# Designing a minibinder for a bacterial DUF2200 domain-containing protein

Target sequence: MNVFEMPTSKVLPLLKAKALKKGRTQDEFHAVVSWLTGYGAEDIEAMMDEDVPYGDFFRNAPCLNPNRALITGKVCGVAVESIEDPLMRELRYLDKLVDELAKGRPLEKICRA

Starting binder sequence: SEELEKEFDELLEKMNAEGMSDKRRKKLAKIMHDIADDYLDKYEAEGDKEYLRKGIRVFQVVQLYYNLLDADDDDEVGKTAKRLKKKFEKKLQ

Predicted complex (target, then binder):
């Protein structure tokens, strides 16, 4: 199994839990995911229970934010801007943003402008 | 091997259902090392780069899980996955 074949219902709740565990709110998590993908809060929560492959979560995103190209830096020791595979890069952008939420970064800094 | 990848997939399903534990961390580390050794040996013997790609996919999943579970930056399993992935990628080039 690769990361793109994992069910969204097994990945997305863990990302949310990572942020909430560090004192961020559900609204802040939704704002970050919506900023990146264009999904609305209701759709984000619905996908917490869906077995849609995690790769399809990104492939089917309503509006990938063009400013996501401004995201730089490491998550799990890998610089996201160095990732050549476009789908892996989308996935790691979300990992990077949620890591920033968990580390207390202000929302306006996370959602690049 | 296919048997090692099956063990890996079964452990992931258990971790998804029941969460991470010290026992599961140790088992994951062992399986990851066994996969790395197996696919490196096959690559060196047969020259088929697909063995390197198979290893990279496993290490990518481990990295994802350790990020999702908010593992400590110093977690040895996460660091090992990163190191093994880099080693395999270098041989692919």

All structures and outcomes here are computed predictions, and none has been measured in an experiment.

## Q60F

Problem: The starting binder is our first template. Its Gln60, on helix 3, grazes target Val3, Met88 and Arg92. What happens with phenylalanine there?

Solution: A predicted loss, so the template stays. The variant cannot be placed reliably on the target, leaving no contacts to explain the result.

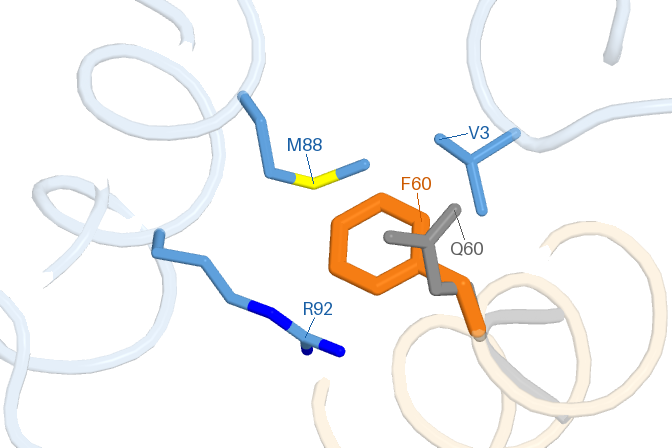
Q60F laid onto the template's pose, with the old side chain gray, the new one orange, and target Val3, Met88 and Arg92 blue. Only one of the repeated predictions is pictured each time, with dashes for its possible hydrogen bonds; the text counts only contacts that most of the models share.

## F8L

Problem: Binder Phe8, on helix 1, makes no consistent contact with the target. How does leucine compare?

Solution: It brings a large predicted gain and enters the template. Leu8 rests against target Met1, as binder Glu5 and Asp9 now do, and Glu5 hydrogen-bonds to the Met1 backbone. The smaller hydrophobic side chain probably lets the target's N-terminus settle against helix 1.

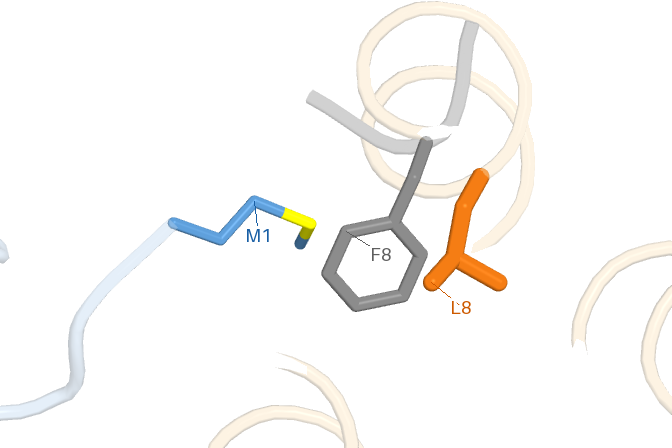
F8L beside target Met1.

## K82N

Problem: On helix 4, binder Lys82 hydrogen-bonds to the backbone of Gly77 in a target loop. What does asparagine do?

Solution: This is a predicted gain, and K82N is kept. Asn82 only brushes target Cys76, Gly77 and Val78, while binder Asn67 shifts from target Cys76 to Val75. A short, neutral side chain may suit this loop, though the contacts offer no clear explanation.

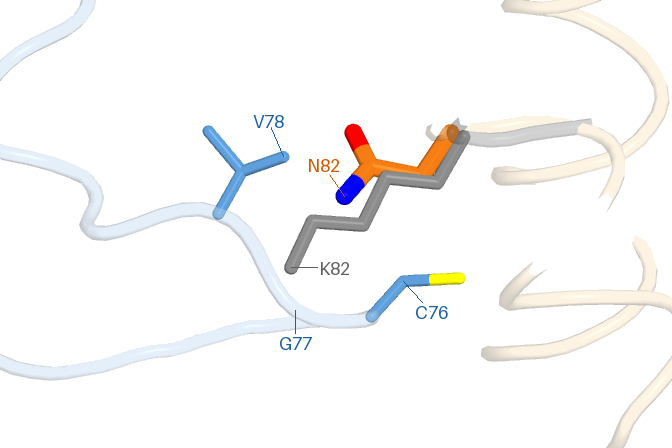
K82N with target Cys76, Gly77 and Val78.

## L68I/G78V

Problem: Binder Leu68, on helix 3, lies against target Val11, Leu14 and Leu15, while Gly78, on helix 4, skims target Cys76. How do isoleucine and valine fare?

Solution: The pair gives a predicted gain, and both join the template. Ile68 retains only Leu14, and binder Val78 meets Cys76. Hydrogen bonds appear from binder Gln63 to target Arg92, and from binder Asp73 and Asn82 to the target backbone at Gly77 and Cys76, respectively. Valine may fill a gap beside the loop, but neither mutation can be credited alone.

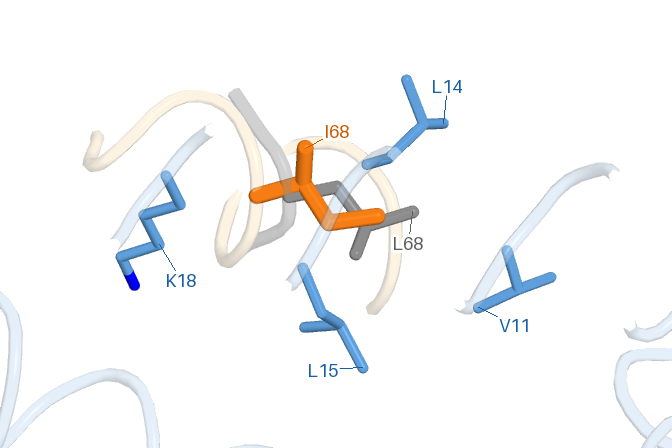
L68I with target Val11, Leu14, Leu15 and Lys18.

## V58R

Problem: Binder Val58, on helix 3, sits against target Met1. What if it becomes arginine?

Solution: A large predicted loss follows, and Val58 stays. Arg58 hardly reaches Met1, and binder Glu5 and Leu8 lose their hold on that residue. A long, charged side chain probably disrupts the methionine's hydrophobic seat.

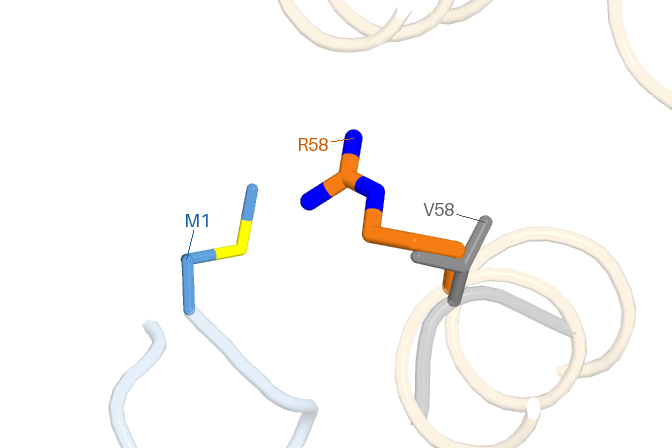
V58R beside target Met1.

## Q60K

Problem: Binder Gln60 now contacts target Met88, and its backbone hydrogen-bonds to target Arg92. How does lysine do here?

Solution: The variant is set aside as a predicted loss. Lys60 keeps both interactions, so the contacts do not explain it. One possibility is that a positive charge is unwelcome near Arg92.

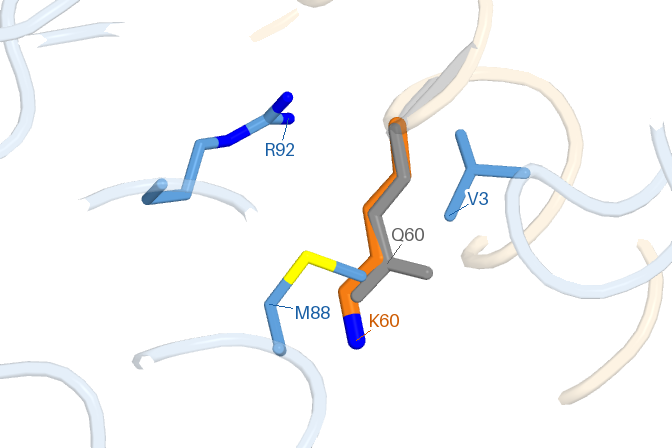
Q60K with target Val3, Met88 and Arg92.

## V61Y/V78Y

Problem: Binder Val61, on helix 3, touches target Met1, Asn2, Val3 and Met6, and binder Val78 touches target Cys76. What happens when both become tyrosine?

Solution: The result is a predicted loss, and both valines remain. Tyr61 gives up Asn2, while Tyr78 keeps Cys76. Binder Gln63 switches from target Arg92 to Cys76, and a salt bridge between binder Asp9 and target Lys10 disappears. The rings may be too bulky, though their effects cannot be separated.

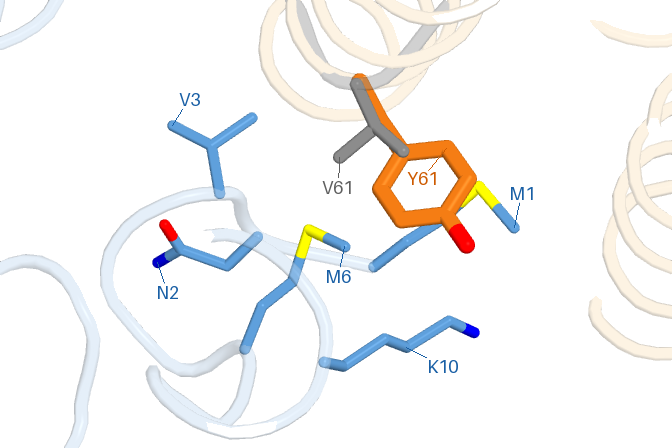
V61Y with target Met1, Asn2, Val3, Met6 and Lys10.

## V61R

Problem: Binder Val61 nestles among the target's N-terminal residues. What does arginine do in its place?

Solution: It causes a large predicted loss and is dropped. Arg61 hydrogen-bonds to the backbone of target Met1 and touches Val3, but loses Asn2 and Met6. Binder Glu5 and Leu8 also part from Met1, suggesting that this spot needs a compact, nonpolar residue.

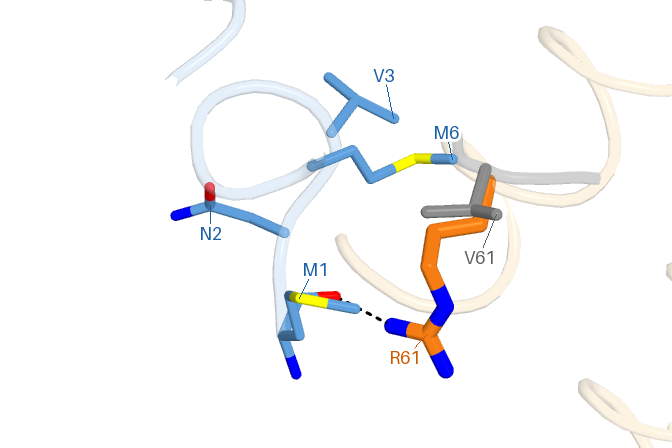
V61R with target Met1, Asn2, Val3 and Met6.

## Y66L

Problem: Binder Tyr66, on helix 3, has only glancing contact with target Cys76. How does leucine compare?

Solution: A predicted gain carries Y66L into the template. Leu66 is just as marginal to the interface, so the contacts give no reason. It might fit better within the binder itself.

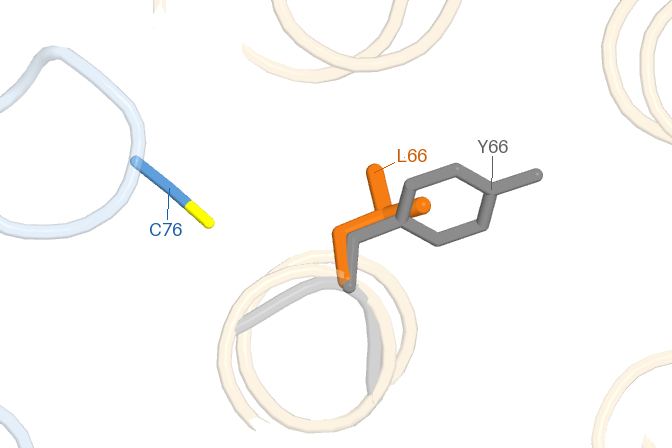
Y66L near target Cys76.

## Q63Y/D73L

Problem: Binder Gln63, on helix 3, hydrogen-bonds to target Arg92, and Asp73, in a binder loop, to the backbone of target Gly77. What do tyrosine and leucine change?

Solution: Together they produce a predicted loss, and neither is kept. Both new residues lean on target Cys76 and forfeit those bonds, although binder Gln60 gains one to Arg92. Trading polar contacts for bulk may be the cost, at either position or both.

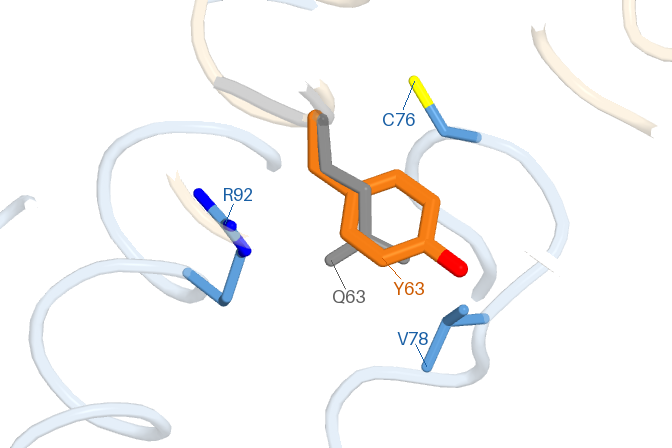
Q63Y with target Cys76, Val78 and Arg92.

## I68Y

Problem: Binder Ile68 rests on Leu14 in a target helix. What happens with tyrosine?

Solution: This is a predicted loss, so Ile68 stays. Tyr68 reaches target Val11 and Leu15 as well as Leu14. Despite that wider contact, the ring and its polar hydroxyl may fit this hydrophobic patch poorly.

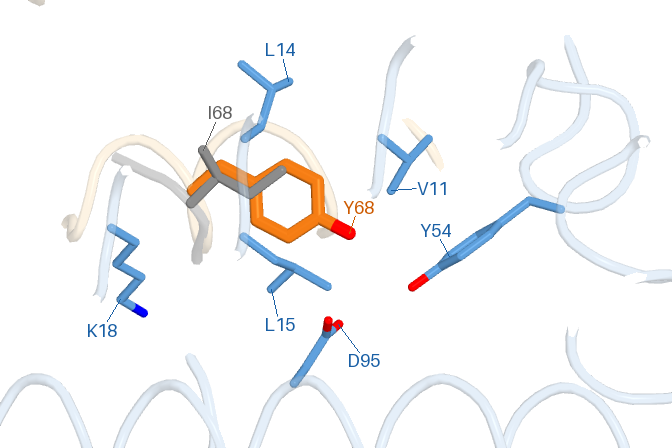
I68Y with target Val11, Leu14, Leu15, Lys18, Tyr54 and Asp95.

## Y65R/I68W

Problem: On helix 3, binder Tyr65 touches target Met6 and hydrogen-bonds to target Lys10, while Ile68 touches target Leu14. How do arginine and tryptophan fare?

Solution: A large predicted loss leaves the template unchanged. Arg65 keeps Met6 but loses the Lys10 bond. Trp68 contacts target Val3, Met6, Val11, Leu14 and Tyr54 and hydrogen-bonds to Asp95, while binder Glu5 and Arg57 lose target Met1 and Asn2, respectively. The pair seems to unsettle the target's N-terminus.

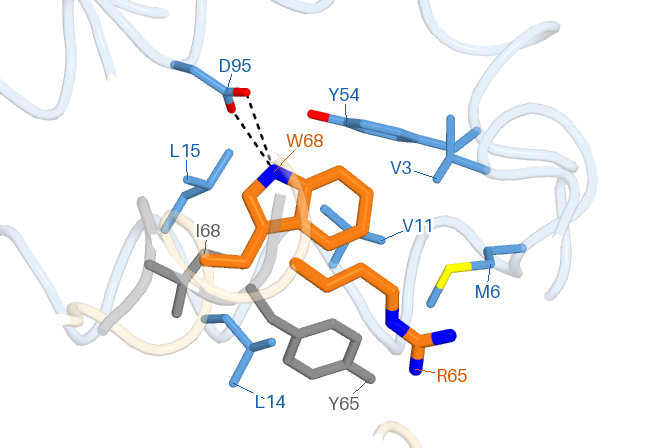
Y65R/I68W with target Val3, Met6, Val11, Leu14, Tyr54 and Asp95.

## I68W

Problem: With Tyr65 left in place, what happens when binder Ile68, against target Leu14, becomes tryptophan?

Solution: Again there is a large predicted loss, so tryptophan alone is enough, and it is rejected. Trp68 makes the same contacts as before, while binder Glu5 loses target Met1 and binder Glu13 loses its salt bridge to target Lys10. The large ring probably wedges in at the expense of helix 1's grip.

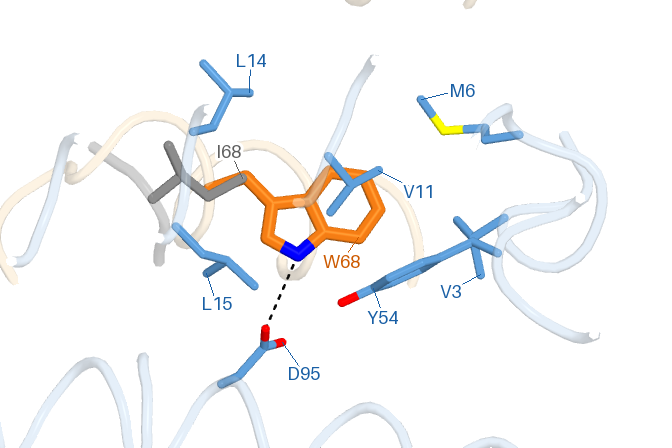
I68W with target Val3, Met6, Val11, Leu14, Tyr54 and Asp95.

## E13K/D73A

Problem: Binder Glu13, on helix 1, pairs with target Lys10, and binder Asp73 bonds to the backbone of target Gly77. What do lysine and alanine do?

Solution: The prediction is essentially unchanged, and the template stands. Lys13 finds no lasting partner, Ala73 only skims target Cys76 and Gly77, and binder Tyr65 loses its bond to Lys10. These polar contacts may be dispensable, unless the mutations offset each other.

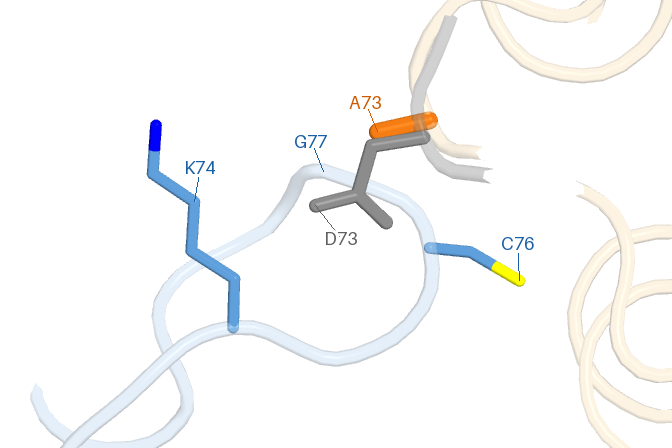
D73A with target Lys74, Cys76 and Gly77.

## N67K

Problem: Binder Asn67, on helix 3, touches target Val75 and hydrogen-bonds to target Lys18 through both backbone and side chain. How does lysine compare?

Solution: It comes out as a predicted loss, so Asn67 remains. Lys67 forms a salt bridge with target Asp99, but loses the side-chain bond and sits near target Lys18 and Lys103. Repulsion and the missing bond likely outweigh the new pairing.

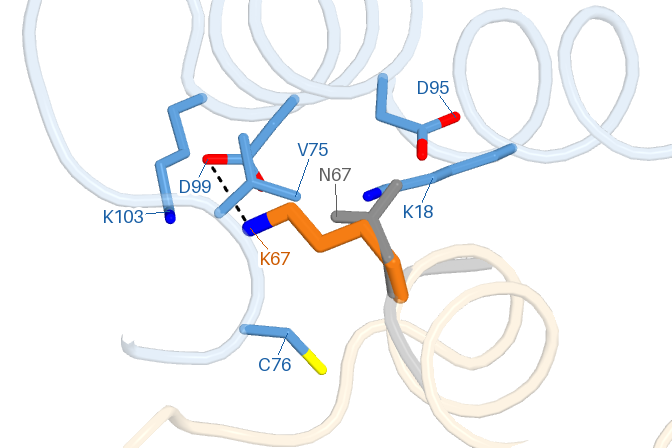
N67K with target Lys18, Val75, Asp99 and Lys103.

## N16V

Problem: Binder Asn16, on helix 1, lies against target Leu14. What if it becomes valine?

Solution: The predicted effect is neutral, and Asn16 is retained. Val16 only grazes Leu14, perhaps too lightly for its hydrophobicity to matter.

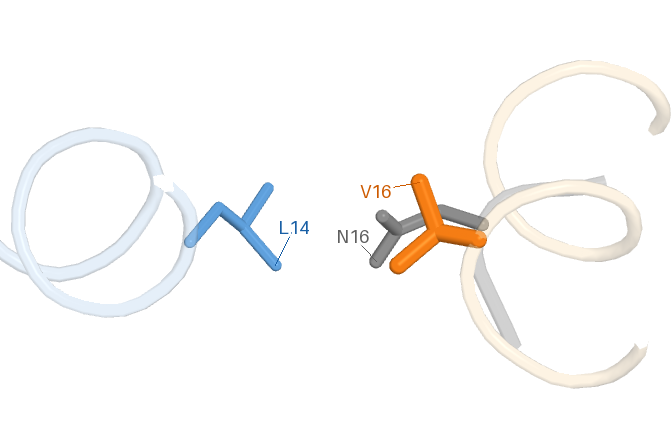
N16V beside target Leu14.

## R57G/I68R

Problem: On helix 3, binder Arg57 contacts target Asn2, and Ile68 contacts target Leu14. What happens with glycine and arginine?

Solution: The pair yields a predicted loss and is not adopted. Gly57 loses Asn2 and just brushes target Met1. Arg68 touches target Leu14 and Leu15, hydrogen-bonds to Tyr54 and the Val11 backbone, and forms a salt bridge with Asp95. Binder Asn67 swaps its side-chain bond from target Lys18 to Asp99. Crowding at 68 or a helix loosened by glycine could be responsible.

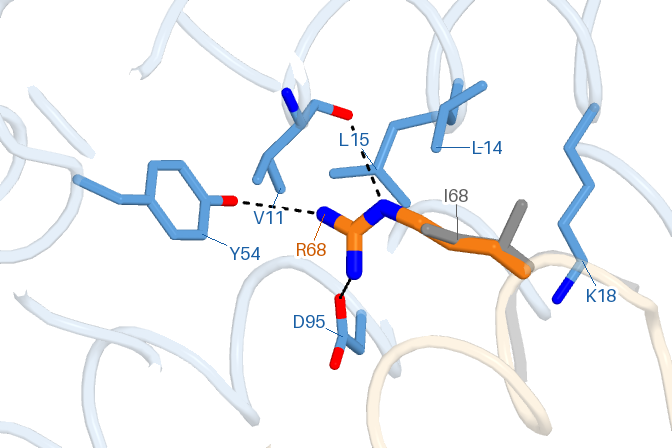
I68R with target Val11, Leu14, Leu15, Lys18, Tyr54 and Asp95.

## F8L/Y66L/L68I/G78V/K82N

The best variant carries these five mutations and shows a large predicted gain over the start, with a confidently modelled interface.

Final sequence: SEELEKELDELLEKMNAEGMSDKRRKKLAKIMHDIADDYLDKYEAEGDKEYLRKGIRVFQVVQLYLNILDADDDDEVVKTANRLKKKFEKKLQ

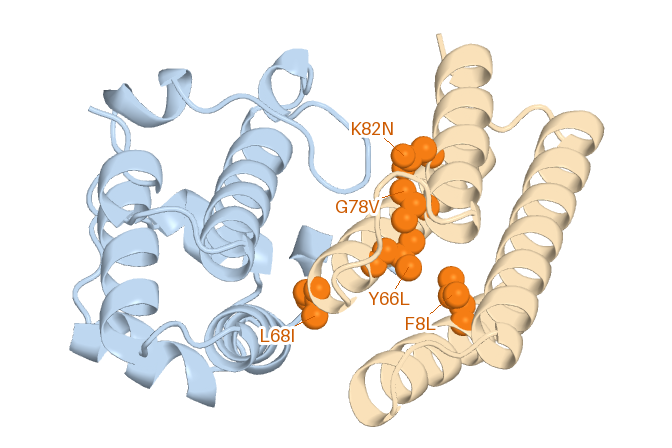
The final complex, with the target pale blue, the binder pale orange and the mutated side chains as orange spheres.

## What this target wants from a binder

The predictions favor a snug hydrophobic seat for the target's N-terminus. Binder Leu8, Val58 and Val61 surround target Met1, Glu5 bonds to its backbone, and binder Leu64 and Tyr65 cover target Met6. Every large predicted loss comes with Glu5 letting go of Met1.

They also favor modest aliphatic side chains at binder positions 66, 68 and 78, although Ile68 and Val78 enter only as a pair. Neutral polar residues suit the target's basic side chains, with binder Gln60 and Gln63 beside Arg92, and binder Asn67 beside Lys18. Binder Asp70 pairs with target Lys18 and Lys22, but no variant tests its importance.

The predictions argue against arginine at binder position 58 or 61, lysine at 60 or 67, phenylalanine at 8 or 60, and large rings at 68, especially tryptophan. In these models, preserving the fit around target Met1 appears to matter more than adding contacts elsewhere.